Student: The target is a head decoration protein from Hyphomicrobiales: MAKFQNEGEYVPSMLMLGHHRARKVTVKSGAGVLGKGTVLGQITADKKYLKSIAAATDGSQVPDAILSEQVDATSADVEVVVYIAGEVDQEKLILGAGHTLGSVDAVFRTKSIWLVKPMG

The starting design is a minibinder of 63 residues: MSEADYQRFLRDFFAVARRLEALARAQGESADRPVMMDVFETVWAHHPAVGPENFERVMRDYQ

The two are predicted to dock like this:
């Protein structure tokens, strides 16, 4: 066995599958611990981000971006990079309550975020 | 946290939770505990006086 990193590290697991765009945003205090690949929405009033849930009414119910790395925004605002365009492995997305891949896809296509089914 | 702070939180939580339950039912799904945690965190972000330790109380009061 050569250099054996067989616990899944031999073949990198990629959230974004090619060219992508990113920007820095603020995840709002109280958002809790959010994992890489979480679909985020922007609060209209303060422009900060939460996990997007379909039943929200503050603007964050609209899928807008994808979290690039785990954050803990339980007790404070956290600045973090998010993906705003590109091809994303749909199997790696973390969807908030009430969203489906179909409903997120419909919105993301208007934002140049393309959900793909990677073959490997 | 005052009782008034808690009641304002609970009112907003009920509104979002009921809306989510209606969406889940329309999709042929149920709103389980992880889904309700999503609701709690979404509402909590707008109510800084209410701490995360209140989730279990909210779930009891909601039911």
């Amino acid at each position: 066995m050569a250099k054996f990193q067989n616990e899944g590290e031999y073949v990198p697991s990629m959230l974004m599958l090619g060219h992508h765009r990113a920007r820095k945003v603020t995840v709002k205090s109280g958002a809790g611990v959010l994992g890489k690949g979480t679909v985020l929405g922007q609060i209209t009033a303060d422009k900060k981000y939460l996990k997007s849930i379909a039943a929200a009414t503050d603007g964050s119910q609209v899928p807008d971006a994808i979290l690039s790395e785990q954050v803990d925004a339980t007790s404070a605002d956290v600045e973090v990079v998010v993906y705003i365009a590109g091809e994303v492995d749909q199997e790696k997305l973390i969807l908030g309550a009430g969203h489906t891949l179909g409903s997120v896809d419909a919105v993301f296509r208007t934002k140049s975020i393309w959900l793909v089914k990677p073959m490997g | 946290m005052s009782e008034a702070d808690y009641q304002r939180f609970l009112r907003d939580f009920f509104a979002v939770a009921r809306r989510l339950e209606a969406l889940a039912r329309a999709q042929g799904e149920s709103a389980d505990r992880p889904v309700m945690m999503d609701v709690f965190e979404t509402v909590w972000a707008h109510h800084p006086a209410v701490g995360p330790e209140n989730f279990e109380r909210v779930m009891r009061d909601y039911q």

How does it sit on the target?

Tutor: Every structure and effect here is predicted, and none is measured. The binder's first helix lays V16, R19, L20 and L23 against a loop patch formed by target A54, A55 and A97. On its second helix, V35 and D38 meet target A97, D38 pairs with target K51, and T42 rests on target I53. Further along, binder W44 and A45 flank target G30, while H46 hydrogen-bonds to target D58.

Student: What does L23I do in the first helix?

Tutor: Its predicted effect is positive, so it becomes the baseline. Leucine touches target A54, whereas isoleucine reaches A55 too. Branching nearer the backbone may fit these small alanines better.

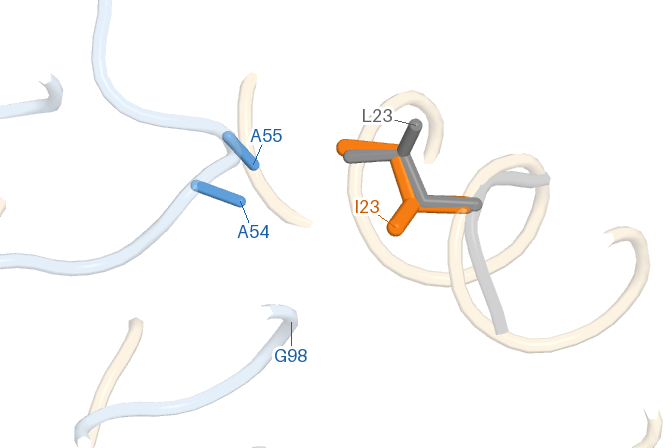
L23I is shown with target A54, A55 and G98, the old side chain in gray, the new in orange and target residues in blue. Dashes in these pictures mark polar contacts in a single prediction; some don't hold up in repeat predictions, and the text doesn't count them.

Student: And W44R, in the second helix?

Tutor: Predicted affinity is much higher, and the change is kept. Tryptophan lies against target G30 and T74. Arginine instead hydrogen-bonds to the T74 backbone, and binder P52 also comes into contact with T74. Replacing a broad, rigid ring with a flexible chain may let the binder settle against these loops.

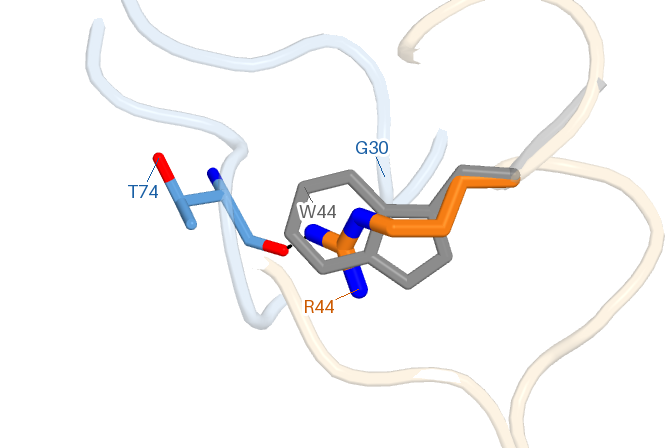
W44R is shown with target G30 and T74.

Student: What about E41N, on the same helix?

Tutor: The prediction hardly moves, so E41 stays. Both side chains touch target A31. Asparagine adds a hydrogen bond to its backbone, but that may merely replace a bond to water.

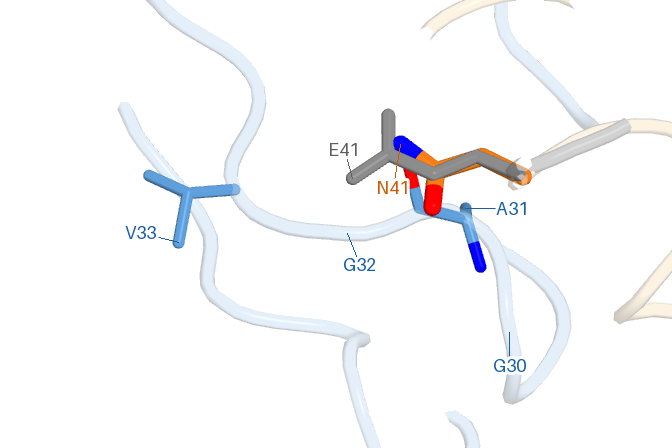
E41N appears beside target G30, A31, G32 and V33.

Student: How does L20D fare in the first helix?

Tutor: It comes out far behind in the prediction and is dropped. Leucine covers target A55 and A97. With aspartate, the binder sits differently, and the new residue forms salt bridges with target R21 and R23 and touches I84. Burying a charge between alanines is probably costly enough to disfavor the original arrangement.

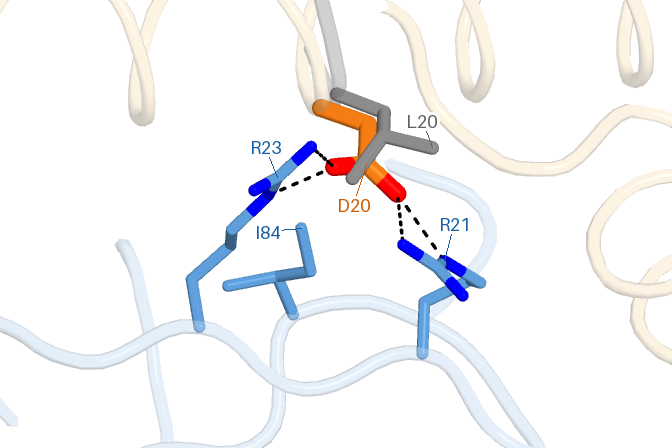
L20D is shown with target R21, R23 and I84, the old binder overlaid on the new pose.

Student: What happens with D38S, in the second helix?

Tutor: It is predicted to destabilize the complex greatly, so D38 remains. Aspartate lies against target K51, I53 and A97, with a salt bridge to the lysine and a hydrogen bond to the A97 backbone. Serine only grazes K51 and I53. Shorter and uncharged, it seems unable to link these parts of the target.

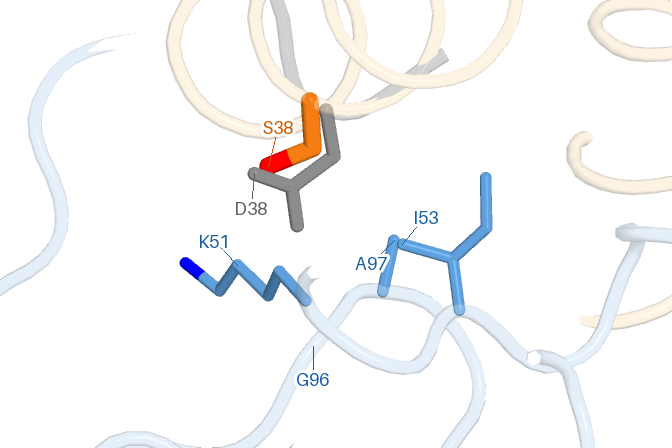
D38S appears with target K51, I53, G96 and A97.

Student: And V35A, a turn earlier?

Tutor: This change is predicted to be helpful, and it joins L23I+W44R in the baseline. Valine rests on target A97, which alanine scarcely reaches. Losing contact does not itself explain the gain, though a smaller side chain might ease crowding by that loop.

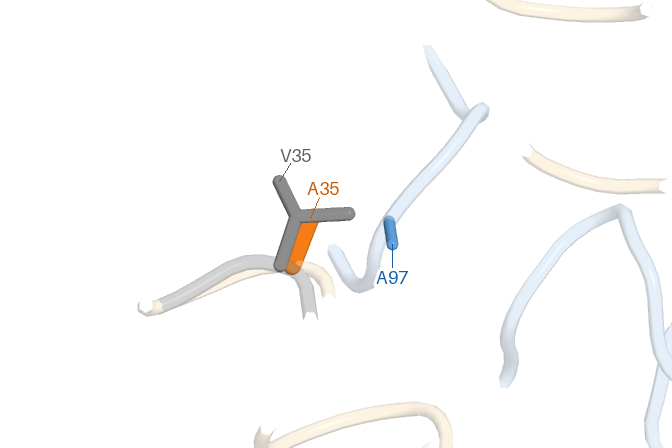
V35A is shown beside target A97.

Student: What does R44F do?

Tutor: Predicted affinity is lower, and arginine stays. Phenylalanine leans on target G30 but cannot make the hydrogen bond to T74. Binder E41 also loses target A31, and P52 loses T74. As with tryptophan, an aromatic ring may hold neighboring residues away.

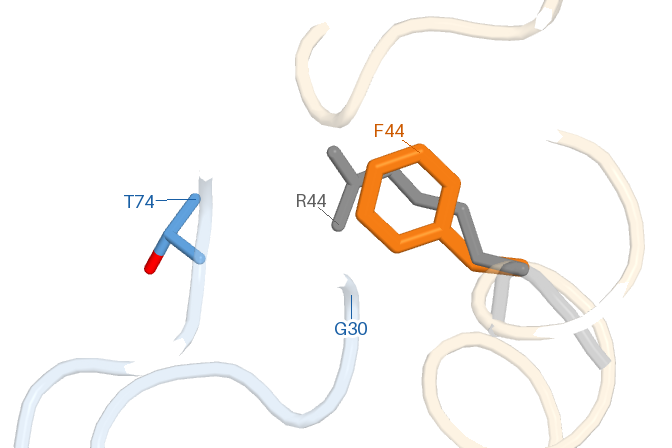
R44F appears with target G30 and T74.

Student: How about V16L, in the first helix?

Tutor: It is predicted to be harmless, with no gain, so valine is retained. Either residue touches target A55, and the longer one finds no further partner. Elsewhere, binder A45 trades its contact with target G30 for a backbone hydrogen bond to K28.

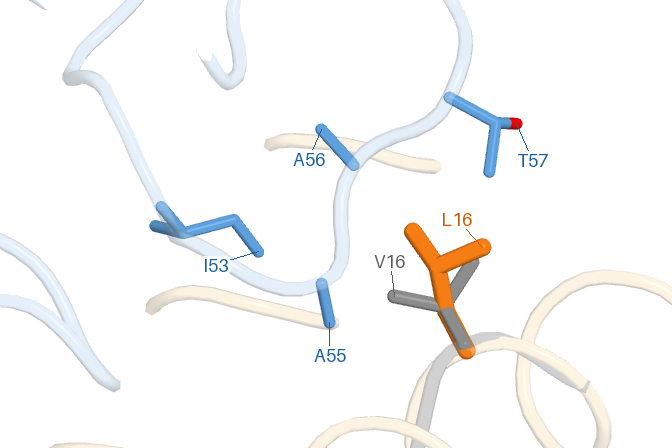
V16L is shown with target I53, A55, A56 and T57.

Student: And A45E, in the second helix?

Tutor: The predicted effect is strongly negative, and the baseline stands. Alanine nestles among target K28, G30 and L50, whereas the glutamate variant cannot be placed reliably on the target. The space is probably too tight for a long, charged side chain, even with a lysine nearby.

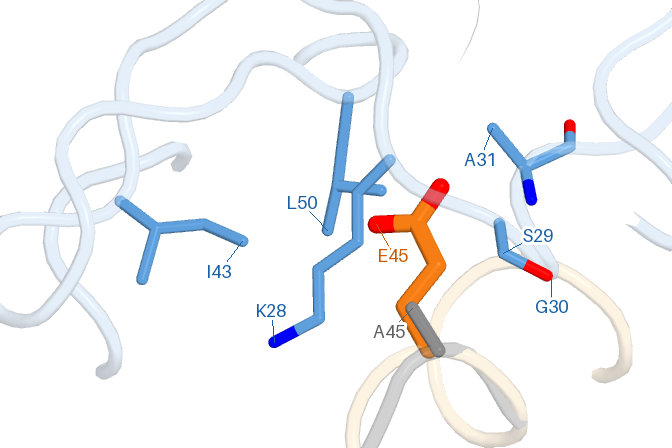
The A45E variant is overlaid on the earlier pose, with target residues including K28, G30 and L50.

Student: What does E41N do now that V35A is present?

Tutor: Again the predicted effect is neutral, and it is left out. Asparagine touches target A31 as glutamate does, this time without the hydrogen bond. Binder A45 loses its contact with target G30 at no evident cost.

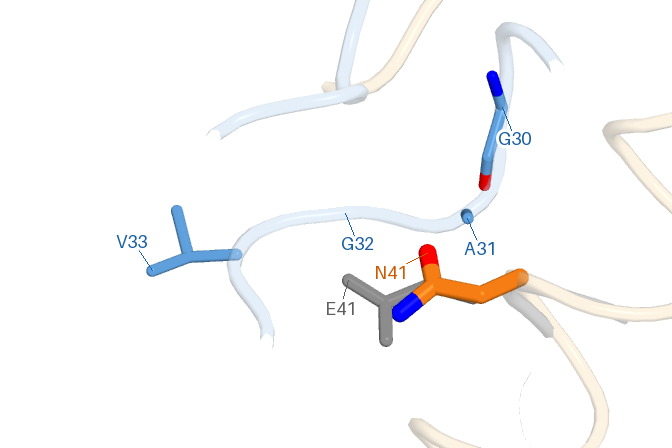
E41N is shown near target G30, A31, G32 and V33.

Student: What about N54A, in the binder's third helix?

Tutor: Predicted affinity is about the same, so N54 stays. Neither asparagine nor alanine makes lasting contact with the target, which fits a position outside the interface.

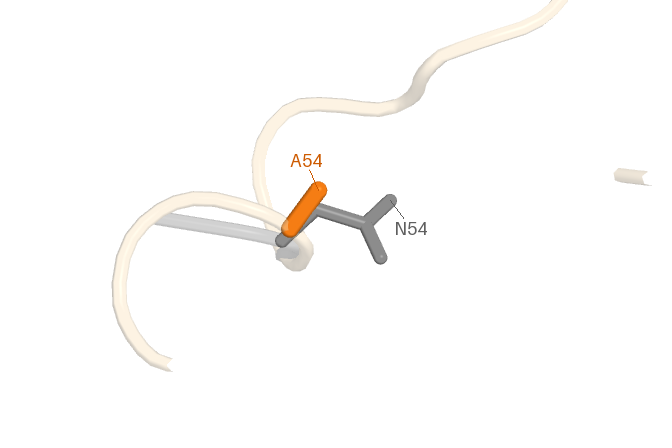
N54A is shown with no target residue close enough to draw.

Student: How does R19F fare in the first helix?

Tutor: It is predicted to be very harmful and is set aside. Arginine lies along target A55 and T57 and hydrogen-bonds to the A55 backbone. Phenylalanine just brushes target A54, and the binder shifts. The ring has no hydrogen-bond donor, so the helix may be losing an anchor.

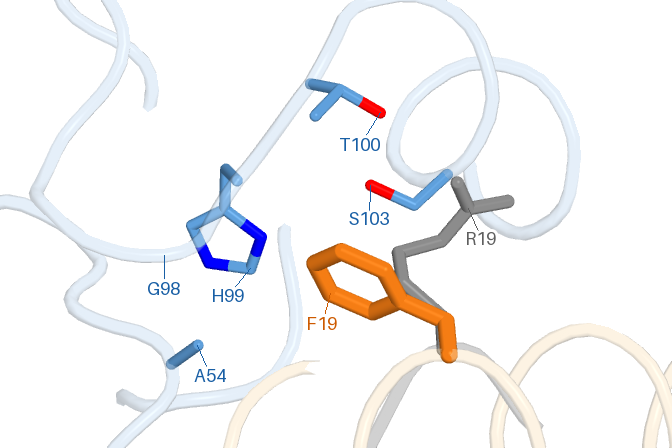
R19F appears with target residues including A54, G98 and T100, the old binder overlaid on the new pose.

Student: And R44L, back in the second helix?

Tutor: It comes out about level in the prediction, and R44 is retained. Leucine gives up the hydrogen bond to target T74 and only skims G30, so that bond appears dispensable. Since tryptophan and phenylalanine both trail arginine, avoiding an aromatic ring probably matters more.

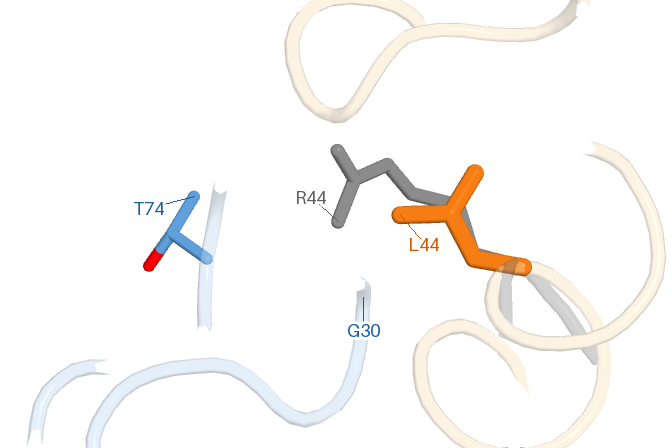
R44L is shown with target G30 and T74.

Student: What happens with R19N?

Tutor: Predicted affinity is far lower, so arginine stays here too. Its contacts with target A55 and T57 give way to a complex with no dependable arrangement. Asparagine can donate hydrogen bonds but is much shorter. Taken with phenylalanine, this suggests that the position needs both reach and a donor.

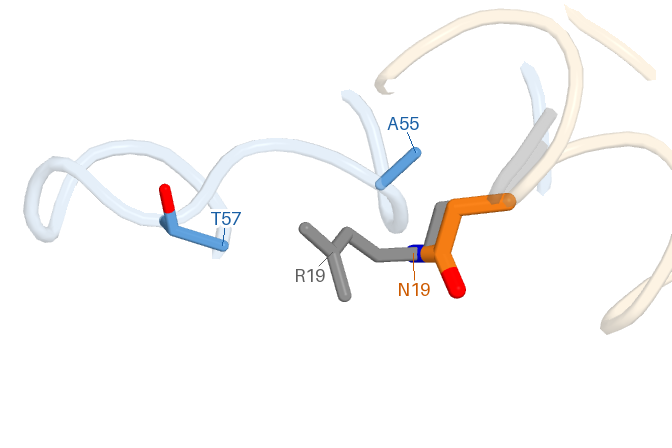
The R19N variant is overlaid on the earlier pose, beside target A55 and T57.

Student: What does E41R do?

Tutor: Its predicted effect is negligible, and the baseline is unchanged. Arginine keeps glutamate's contact with target A31 and extends to G32. Negative, neutral and positive side chains fare alike, so charge seems unimportant here.

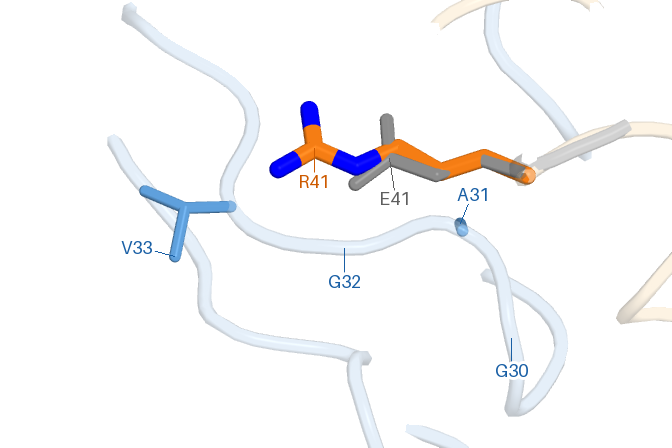
E41R appears with target G30, A31, G32 and V33.

Student: And T42L, next door?

Tutor: The variant is neither ahead nor behind in the prediction, so threonine remains. Leucine touches target A56 as well as threonine's partner I53, and binder R44 gains contact with target G30. There appears to be room for a larger residue, but no benefit from filling it.

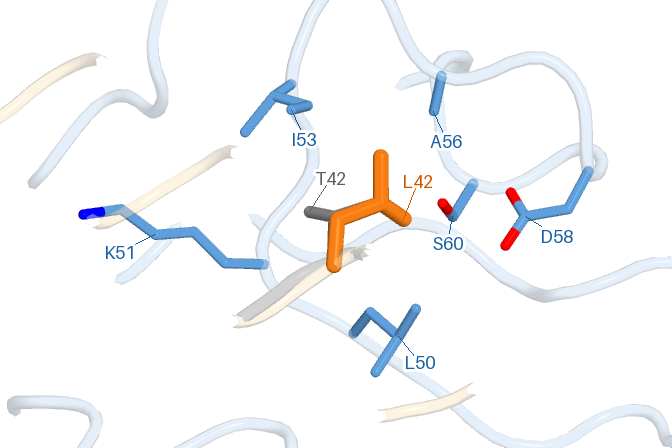
T42L is shown with target residues including I53, A56 and D58.

Student: Which design is best overall?

Tutor: L23I+V35A+W44R, whose predicted affinity is far higher than the starting design's. Its sequence is: MSEADYQRFLRDFFAVARRLEAIARAQGESADRPAMMDVFETVRAHHPAVGPENFERVMRDYQ

Its interface is modelled with confidence and includes a hydrogen bond from binder Q27 to the backbone of target G98.

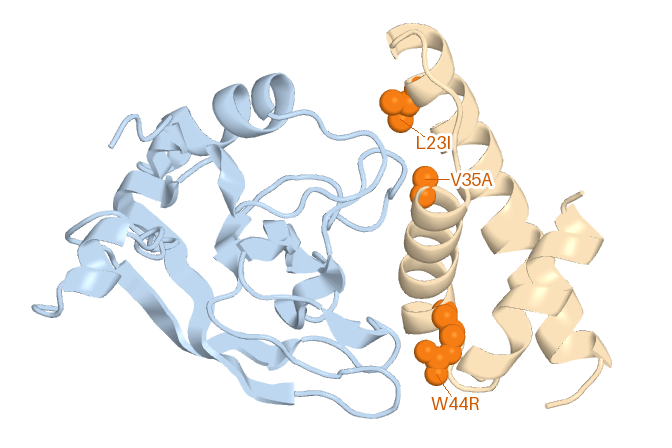
The whole final complex has the target in pale blue, the binder in pale orange and the side chains of L23I+V35A+W44R as orange spheres.

Student: So what does this target want from a binder?

Tutor: The predictions favor nonpolar side chains over its alanine-rich loops, with charged anchors beside them. On the binder's first helix, that means arginine at 19 reaching the target A55 backbone, a hydrophobic residue at 20 against target A97, and isoleucine at 23 over target A54 and A55. On the second, it means aspartate at 38 linking target K51 and A97, small alanines at 35 and 45, and a nonaromatic residue such as arginine or leucine at 44. Binder H46 bonds to target D58, though no variant tests its importance.

Binder positions 16, 41, 42 and 54 tolerate the changes tried, and extra contacts alone bring no predicted gain. The predictions argue against acidic residues at 20 or 45, aromatic rings at 19 or 44, and shorter, neutral replacements for R19 or D38.